Design review of a nanobody against an N-acetylmuramoyl-L-alanine amidase

The target was an N-acetylmuramoyl-L-alanine amidase from Eubacteriales, or possibly one domain of it. Enzymes of this class cleave bacterial cell wall peptidoglycan.

Target sequence: MSKYLIAVDSGHGMQTAGKRTPAIPKVWFGKKKGSIIHEKEFNKPTAEFLIEALKRCGFDTINVSPGTVDISLKERYTKANNVNADIFVSKHYNSQDNKWGDENGIETIISQYASDKTKRLAKLVQKELVKAHKRRDRGVKTDIESSGFNIAVLRNTKMPAILTESGFMDNLEEAKTMLDPAFQKKDAEATCVAICKYFNVKYVKPL

Starting nanobody: EVQLVESGGGLVQAGGSLRLSCVASGIPLGELQLAWYRQPPGNERDWVATIQDGKPILADSVKGRFTVSRDNAKNTLYLQMNSLEPEDTATYYCWDYLRRIWGQGTLVTVSS

Here is the predicted structure of the unmutated complex.
Amino acid sequence: MSKYLIAVDSGHGMQTAGKRTPAIPKVWFGKKKGSIIHEKEFNKPTAEFLIEALKRCGFDTINVSPGTVDISLKERYTKANNVNADIFVSKHYNSQDNKWGDENGIETIISQYASDKTKRLAKLVQKELVKAHKRRDRGVKTDIESSGFNIAVLRNTKMPAILTESGFMDNLEEAKTMLDPAFQKKDAEATCVAICKYFNVKYVKPL
Amino acid sequence: EVQLVESGGGLVQAGGSLRLSCVASGIPLGELQLAWYRQPPGNERDWVATIQDGKPILADSVKGRFTVSRDNAKNTLYLQMNSLEPEDTATYYCWDYLRRIWGQGTLVTVSS
């Protein structure tokens, strides 16, 4: 059994404006044509699959954002800091402008002030995600490079912290695929493989 | 409806100055998280400048030459560009992080 504690964050909440798909053009996985799908609908199950995978591999976990309510950024990083988590991982999905477009691919985001340990974690996670999903590799980026802002959960956590964006909610093919639970589970397992490599812990396959 | 409109672009000689404006409508500026990006011809968009928590943050490539400021009464974000170089040639965009809204862009051309 691992002695490491992993803080897991699923971004946003069901009421978060602008963090969603455009209106979908067909029925997708039971969602009606014309529906808006909020980012939390992708993030929450992905984070839950990651927690299951990490526990299976012997890690302790804390979910800093359980449920569907958009818990404050301060509450999220405070929870992780108070328990002295060894790393912090936030699961997100990307968008360009919330209109159907051609932007695509996977990136992993770190603070502009990230340590070498954080950079190593991010590189491992990015590599495994790209390998698993076979999507365009957008690389590891700083929060400033990606969003133009210091991201609070990355800057105010006291341990290595990363944020993943495994595809674009405003890309038709990517969004439809990301709604599939199989994609979300694959995303979580790949992230877990990278975390196992980071801590030199044996990855244990599901089942 | 939230809209961002950039202006102030144009043709300028190397060493010259321009001031870009980004006017926000439909929402107070203080409820936006705005940044300046630029897209050089044939290249990807690059982050240029942000104001966060009242402090300017600038890309290394423009530090000492550009400044960013805001005027809440006019609901406007500014980019002051001094000592312009040909590599500063780009379409400059205002971007709201929270709602993923881009402006239409304003073209800056710096001739040598």
């Amino acid at each position: 059994m691992s002695k490491y504690l992993i803080a897991v964050d699923s971004g946003h909440g069901m009421q978060t404006a602008g963090k969603r798909t455009p209106a979908i053009p067909k029925v997708w996985f039971g969602k009606k044509k014309g529906s808006i799908i909020h980012e939390k609908e992708f993030n929450k199950p992905t984070a839950e699959f990651l927690i299951e995978a990490l526990k299976r591999c012997g890690f302790d976990t804390i979910n800093v954002s359980p449920g569907t309510v958009d818990i404050s950024l301060k509450e999220r990083y405070t929870k992780a800091n108070n328990v002295n988590a060894d790393i912090f991982v936030s699961k997100h999905y990307n968008s360009q402008d919330n209109k159907w477009g051609d932007e695509n691919g996977i990136e992993t985001i770190i603070s502009q002030y990230a340590s070498d340990k954080t950079k190593r974690l991010a590189k491992l996670v990015q590599k495994e995600l790209v390998k698993a999903h076979k999507r365009r590799d957008r690389g590891v980026k700083t929060d400033i490079e990606s969003s133009g802002f210091n991201i609070a959960v990355l800057r105010n956590t006291k341990m290595p912290a990363i944020l993943t964006e495994s595809g674009f909610m405003d890309n038709l093919e990517e969004a439809k695929t990301m709604l599939d639970p199989a994609f979300q589970k694959k995303d979580a397992e790949a992230t877990c493989v990278a975390i196992c490599k980071y801590f030199n812990v044996k990855y244990v396959k599901p089942l | 409806e939230v809209q961002l409109v950039e202006s102030g672009g144009g043709l300028v000689q190397a060493g010259g100055s321009l001031r870009l404006s980004c006017v926000a409508s439909g929402i107070p500026l203080g409820e936006l998280q705005l940044a300046w990006y630029r897209q050089p011809p044939g290249n990807e968009r690059d982050w240029v400048a942000t104001i966060q928590d009242g402090k300017p943050i600038l890309a290394d490539s423009v530090k000492g030459r550009f400044t960013v400021s805001r005027d809440n009464a006019k609901n406007t974000l500014y980019l002051q560009m001094n000592s312009l170089e040909p590599e500063d040639t780009a379409t400059y965009y205002c971007w709201d992080y929270l709602r993923r809204i881009w402006g239409q862009g304003t073209l800056v051309t710096v001739s040598s």

The target site comprised helix residues I144, S146 and S147, and loop residues T16 to K19, S95 to N98 and G148 to N150. Numbering ran sequentially along each chain, without an antibody scheme. All structures and binding effects described here were computed, and none was measured in a laboratory. Mutations were made in the binder, each time on the parent, meaning the best design so far.

Candidate 1 was Q33->L, in CDR1, where the glutamine rested against target F149. This variant was predicted to bind far worse. No reliable complex emerged, so contacts could not explain the result, although the position may need some polarity despite its aromatic neighbour.

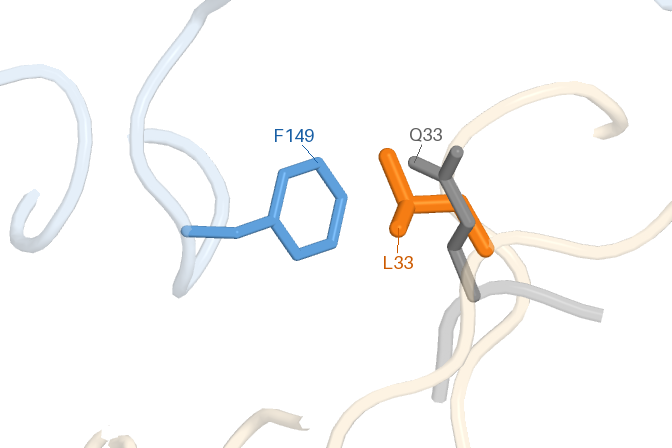
Q33->L beside target F149, with the old side chain gray, the new one orange and target residues blue. Throughout, dashed lines are the polar contacts of just the one model drawn; a bond that most other predictions lack is treated as absent in the text.

Candidate 2 was L34->I, at a CDR1 position that only grazed target F149. The binder appeared to hold about as tightly in the model. Isoleucine kept that marginal contact, while binder Q52 gained a hydrogen bond to target N150 and binder R99 lost its backbone bond to target N98. The conservative swap seemed tolerated but was not kept.

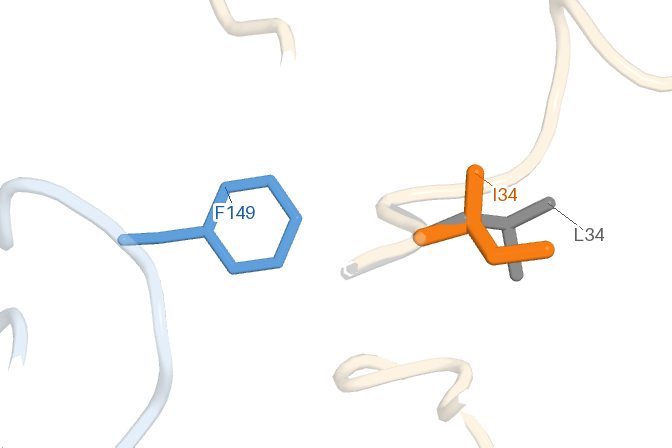
L34->I beside target F149.

Candidate 3 was Q33->R + Q52->E. Both glutamines lay against target F149, and Q52, in CDR2, also contacted N150 and hydrogen-bonded to its backbone. The pair made the predicted interaction far weaker. The complex could not be modelled reliably; placing charges around a phenyl ring may have been costly.

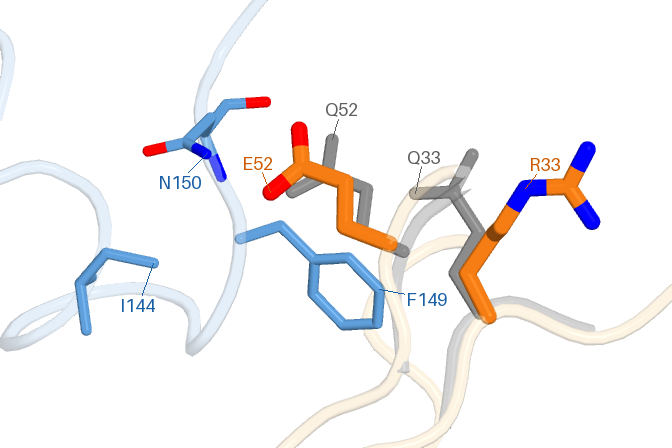
Q33->R + Q52->E laid onto the parent's pose, near target I144, F149 and N150.

Candidate 4 was Y97->K + L98->Q + R99->H, all in CDR3. Y97 lay against target S147 and F149, L98 skimmed A17 to K19, and R99 bonded through its backbone to N98. Predicted binding was higher, and this became the parent. K97 preserved the packing and added a backbone hydrogen bond to target K19, despite their like charges. Q98 bonded to the backbone of target A17, and H99 kept the N98 bond. Binder W95 settled against target S147 and F149, while binder Y37 lost its bond to the G148 backbone. Better anchoring of CDR3 plausibly helped, but no single mutation could be credited.

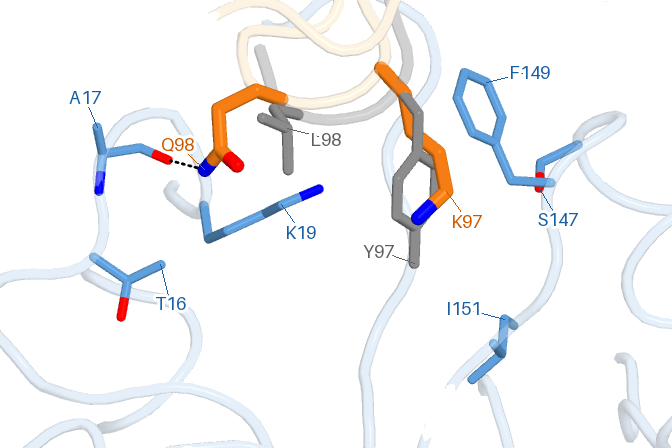
Y97->K + L98->Q near target A17, K19, S147 and F149.

Candidate 5 was R100->V. This CDR3 arginine contacted target D97 and N98 and hydrogen-bonded to the S95 backbone, but put a positive charge near K19. Predicted binding improved, and the variant became the parent. Valine fitted along target S95 to N98, and binder W102 formed a hydrogen bond to the Q96 backbone and packed against D97. A compact, neutral side chain probably relieved repulsion and let the surfaces sit closer.

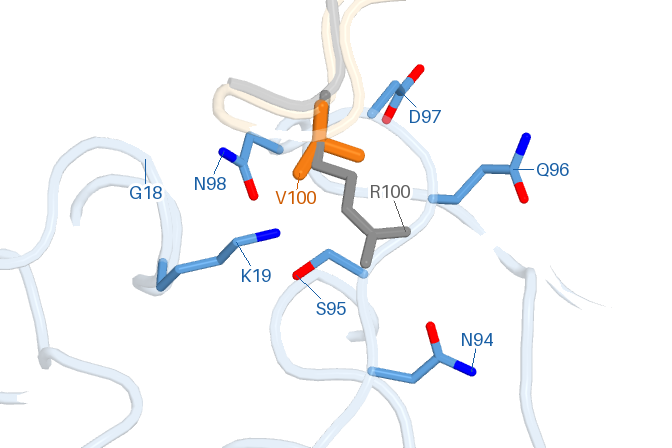
R100->V near target K19 and S95 to N98.

Candidate 6 was I51->K + I57->V, in CDR2. I51 brushed target F149, and I57 brushed I144, G148 and N150. The mutant was expected to bind far less avidly than the parent. Neither new residue held a consistent target contact. Losing such slight contacts hardly explained the drop, so the isoleucines may have been supporting the shape of CDR2.

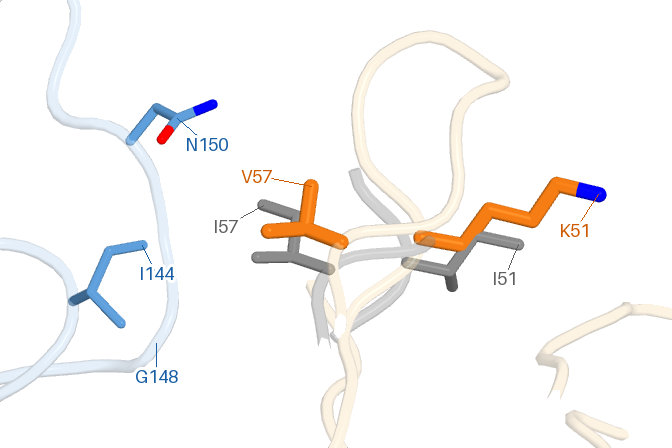
I51->K + I57->V near target I144, G148 and N150.

Candidate 7 was L34->G + I57->Y. L34 had slight contact with target F149, and I57 with I144, G148 and N150. This variant was predicted to bind far worse. G34 remained marginal, Y57 hydrogen-bonded to target N150, and binder V100 lost its packing against Q96. Glycine may have left a cavity in the nanobody, though the two effects were not separated here.

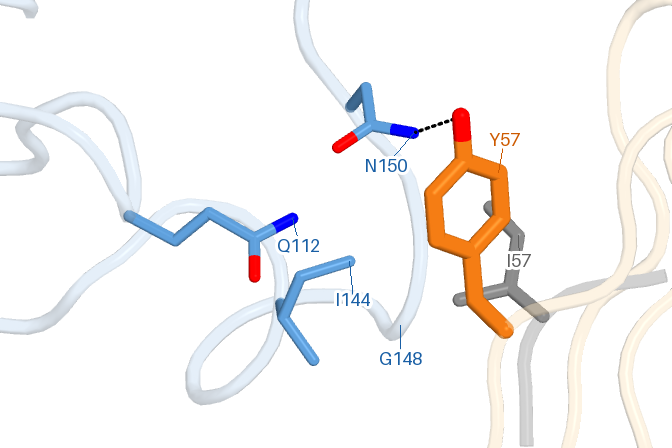
I57->Y near target I144, G148 and N150.

Candidate 8 was P28->S + I57->L + Q98->L. P28, in CDR1, had no lasting target contact, I57 skirted the site, and Q98 bonded to the backbone of target A17. The binder appeared to hold less tightly in the model. Positions 28 and 57 behaved as before, but L98 only grazed target A17 to K19, and binder V100 slipped from Q96. Leucine's side chain cannot hydrogen-bond, which was one plausible cause.

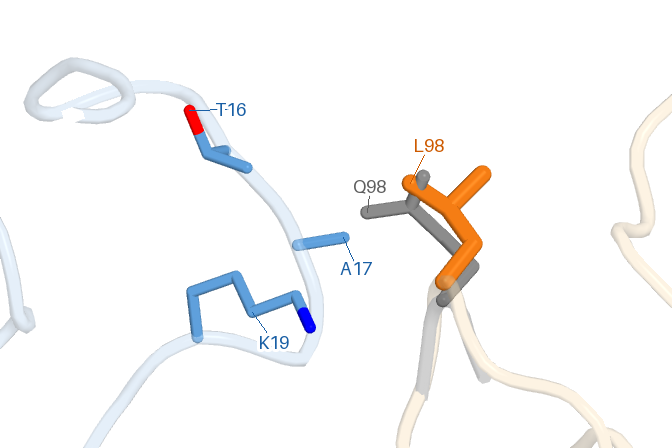
Q98->L near target T16, A17 and K19.

Candidate 9 was Q52->D + K97->R + Q98->S. Q52 engaged target F149 and N150, K97 engaged K19, S147 and F149, and Q98 bonded to A17. Together, the mutations made the predicted interaction far weaker. D52 added a hydrogen bond to target N150 but stopped packing against it, R97 lost S147, and S98 lost the A17 bond. The shorter side chains at 52 and 98 may have lacked reach.

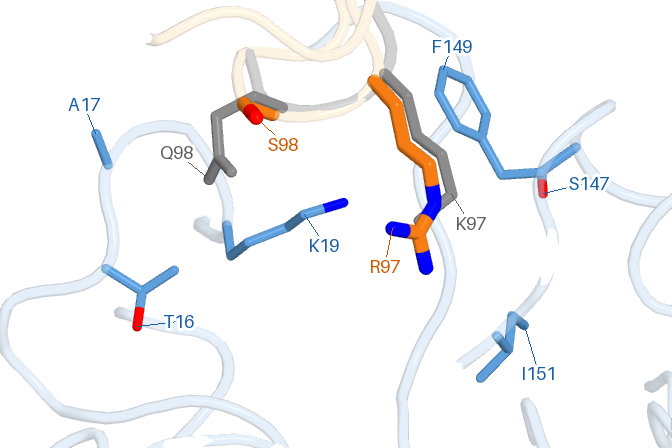
K97->R + Q98->S near target A17, K19, S147 and F149.

Candidate 10 was I51->V + K97->M + V100->Y. I51 grazed target F149, K97 bridged K19, S147 and F149, and V100 lined S95 to N98. Predicted binding was far lower. No dependable complex was obtained, leaving the cause open, although tyrosine may have crowded the loop that valine fitted.

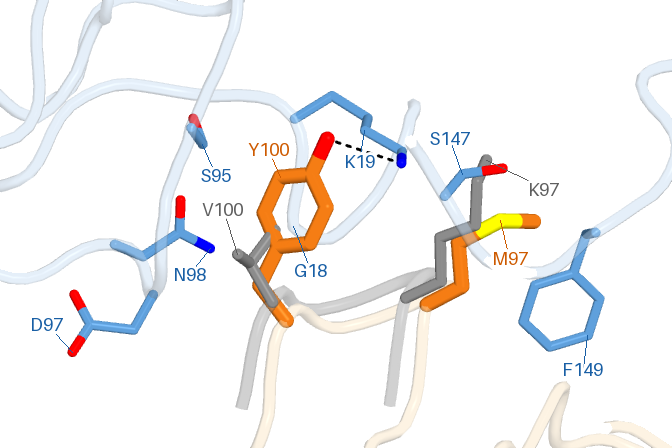
K97->M + V100->Y near target K19, S95, D97, N98 and F149.

Candidate 11 was I57->Y alone, replacing the light contact with target I144, G148 and N150. Predicted binding was impaired. Tyrosine again hydrogen-bonded to N150, but its bulk may have suited this edge poorly. The drop was smaller than in candidate 7, suggesting that L34->G had done additional harm there.

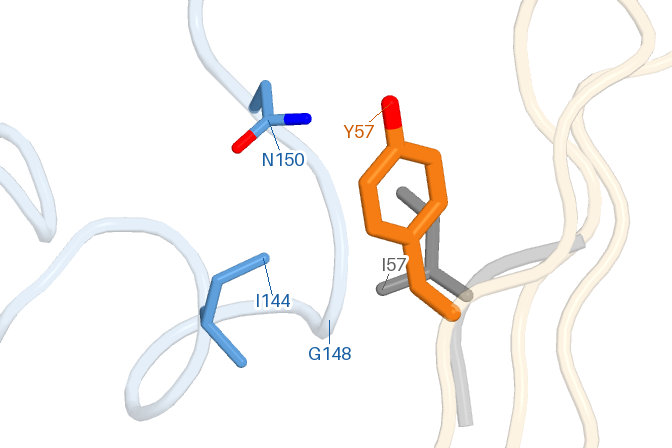
I57->Y near target I144, G148 and N150.

Candidate 12 was Q33->S, again replacing the glutamine against target F149. The mutant was expected to bind about as well as the parent, which was retained. Serine still packed against the ring. Set beside the leucine result, this suggested that neutral polarity mattered more than length.

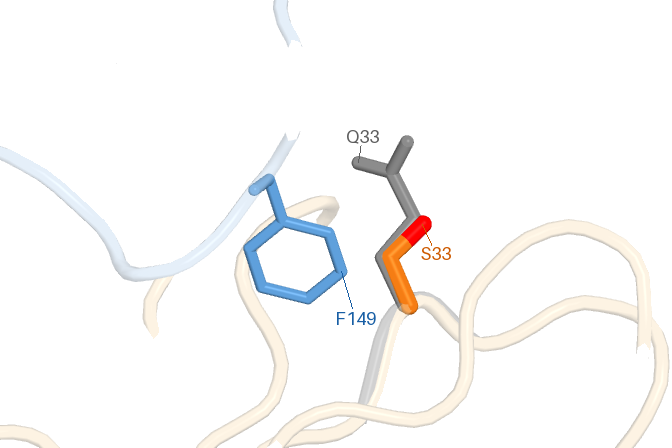
Q33->S beside target F149.

Candidate 13 was T50->H + W95->T + H99->Q. T50, in CDR2, bonded to the target G148 backbone and touched F149. W95 lay against S147 and F149, while H99 touched A17 and bonded through its backbone to N98. This variant was predicted to bind far worse. It had no reliable placement; enlarging one neighbour of F149 while shrinking another may have spoiled the fit.

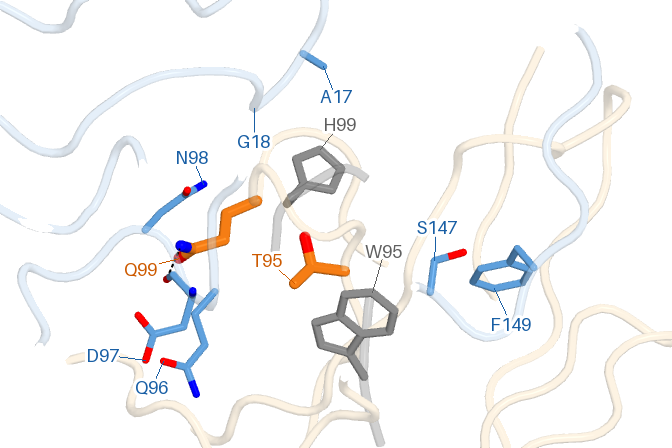
W95->T + H99->Q near target A17, N98, S147 and F149.

Candidate 14 was T50->Y + H99->T + V100->H. T50 engaged target G148 and F149, H99 engaged A17 and N98, and V100 lay along S95 to N98. The binder appeared to hold far less tightly in the model. Its position was too uncertain to assign contacts. Rings at 50 and 100 may have been too bulky, but neither was tested alone.

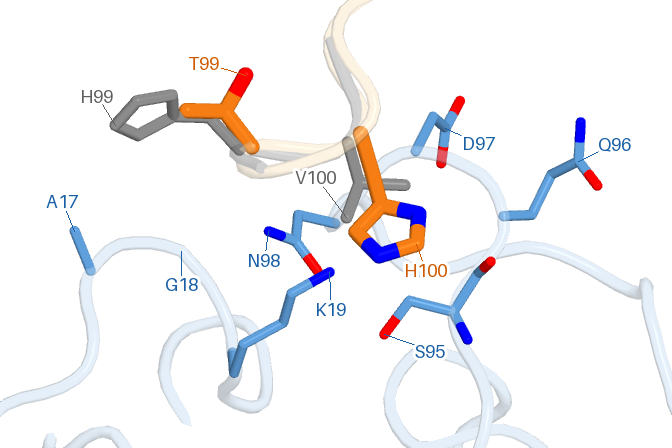
H99->T + V100->H laid onto the parent's pose, near target A17, K19 and S95 to N98.

Candidate 15 was L34->F + I51->G + W95->Y. L34 and I51 skimmed target F149, and W95 packed against it and S147. The combination made the predicted interaction far weaker. No trustworthy complex resulted. Such size changes could have disturbed either the nanobody's core or its seat for F149.

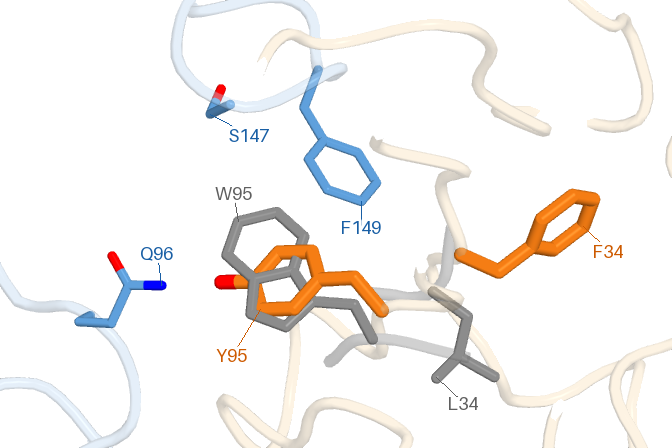
L34->F + W95->Y near target Q96, S147 and F149.

Candidate 16 was I57->L alone, at the position bordering target I144, G148 and N150. Predicted binding was about steady, and the parent stayed. Leucine, a similarly sized aliphatic residue, made the same light contacts. This pointed to P28->S, Q98->L or both as the source of the loss in candidate 8.

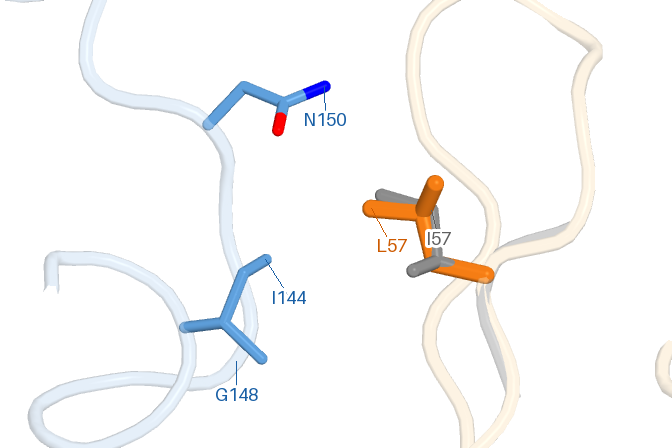
I57->L near target I144, G148 and N150.

Candidate 17 was L34->G + W95->R + K97->F. L34 grazed target F149, W95 and K97 packed against S147 and F149, and K97 also bonded to K19. Predicted binding was severely impaired. F97 preserved the packing and backbone bond, and G34 stayed marginal, but R95 only skimmed target S95, Q96, S146 and S147. Binder A35 lost F149, and binder V100 traded Q96 for K19. Weaker enclosure of F149 was a likely contributor.

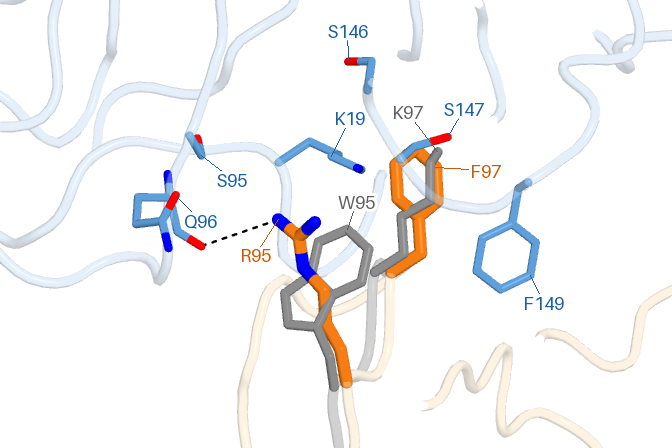
W95->R + K97->F near target K19, Q96, S147 and F149.

Candidate 18 was L29->F + L58->Y, in CDR1 and CDR2 respectively. Neither leucine had a persistent target contact. The mutant was expected to bind more avidly than the parent and replaced it. Neither aromatic residue made steady contact either, so the interface did not explain the gain. One or both may have stabilised the binding loops.

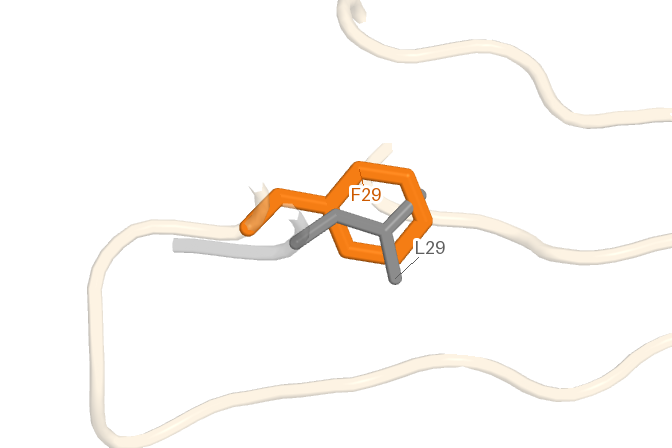
L29->F, with no target residue close enough to be drawn.

Candidate 18 was the best design overall, carrying L29->F + L58->Y + Y97->K + L98->Q + R99->H + R100->V. It was predicted to bind far better than the starting nanobody, with a confidently modelled interface.

Final sequence: EVQLVESGGGLVQAGGSLRLSCVASGIPFGELQLAWYRQPPGNERDWVATIQDGKPIYADSVKGRFTVSRDNAKNTLYLQMNSLEPEDTATYYCWDKQHVIWGQGTLVTVSS

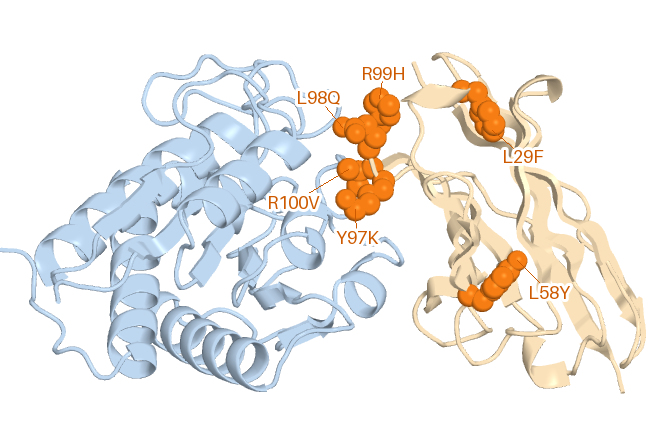
The final complex, with the target pale blue, the binder pale orange and side chains that differ from the start as orange spheres.

The predictions favored enclosing target F149 with binder Q33, A35, T50, Q52, W95 and K97. Position 33 suited a neutral polar residue, and the best designs kept a small threonine at 50, glutamine at 52 and tryptophan at 95. Framework W47 covered target I144 and G148. The target's backbone supplied much of the hydrogen bonding: S147 to binder Y37, G148 to T50, N150 to Q52, A17 to Q98 and Q96 to W102.

In CDR3, the predictions favored backbone bonds from positions 97 and 99 to target K19 and N98, a polar side chain with enough reach at 98, and a compact, uncharged one at 100. Position 57 suited isoleucine or leucine, and the aromatic pair at 29 and 58 was worth retaining. The clearest things to avoid were leucine at 33, tyrosine at 57 and arginine at 100. Glycine at 34, rings at 50 or 100, and any replacement of I51 or W95 also accompanied large predicted losses, but only in combinations, so those cautions were less certain.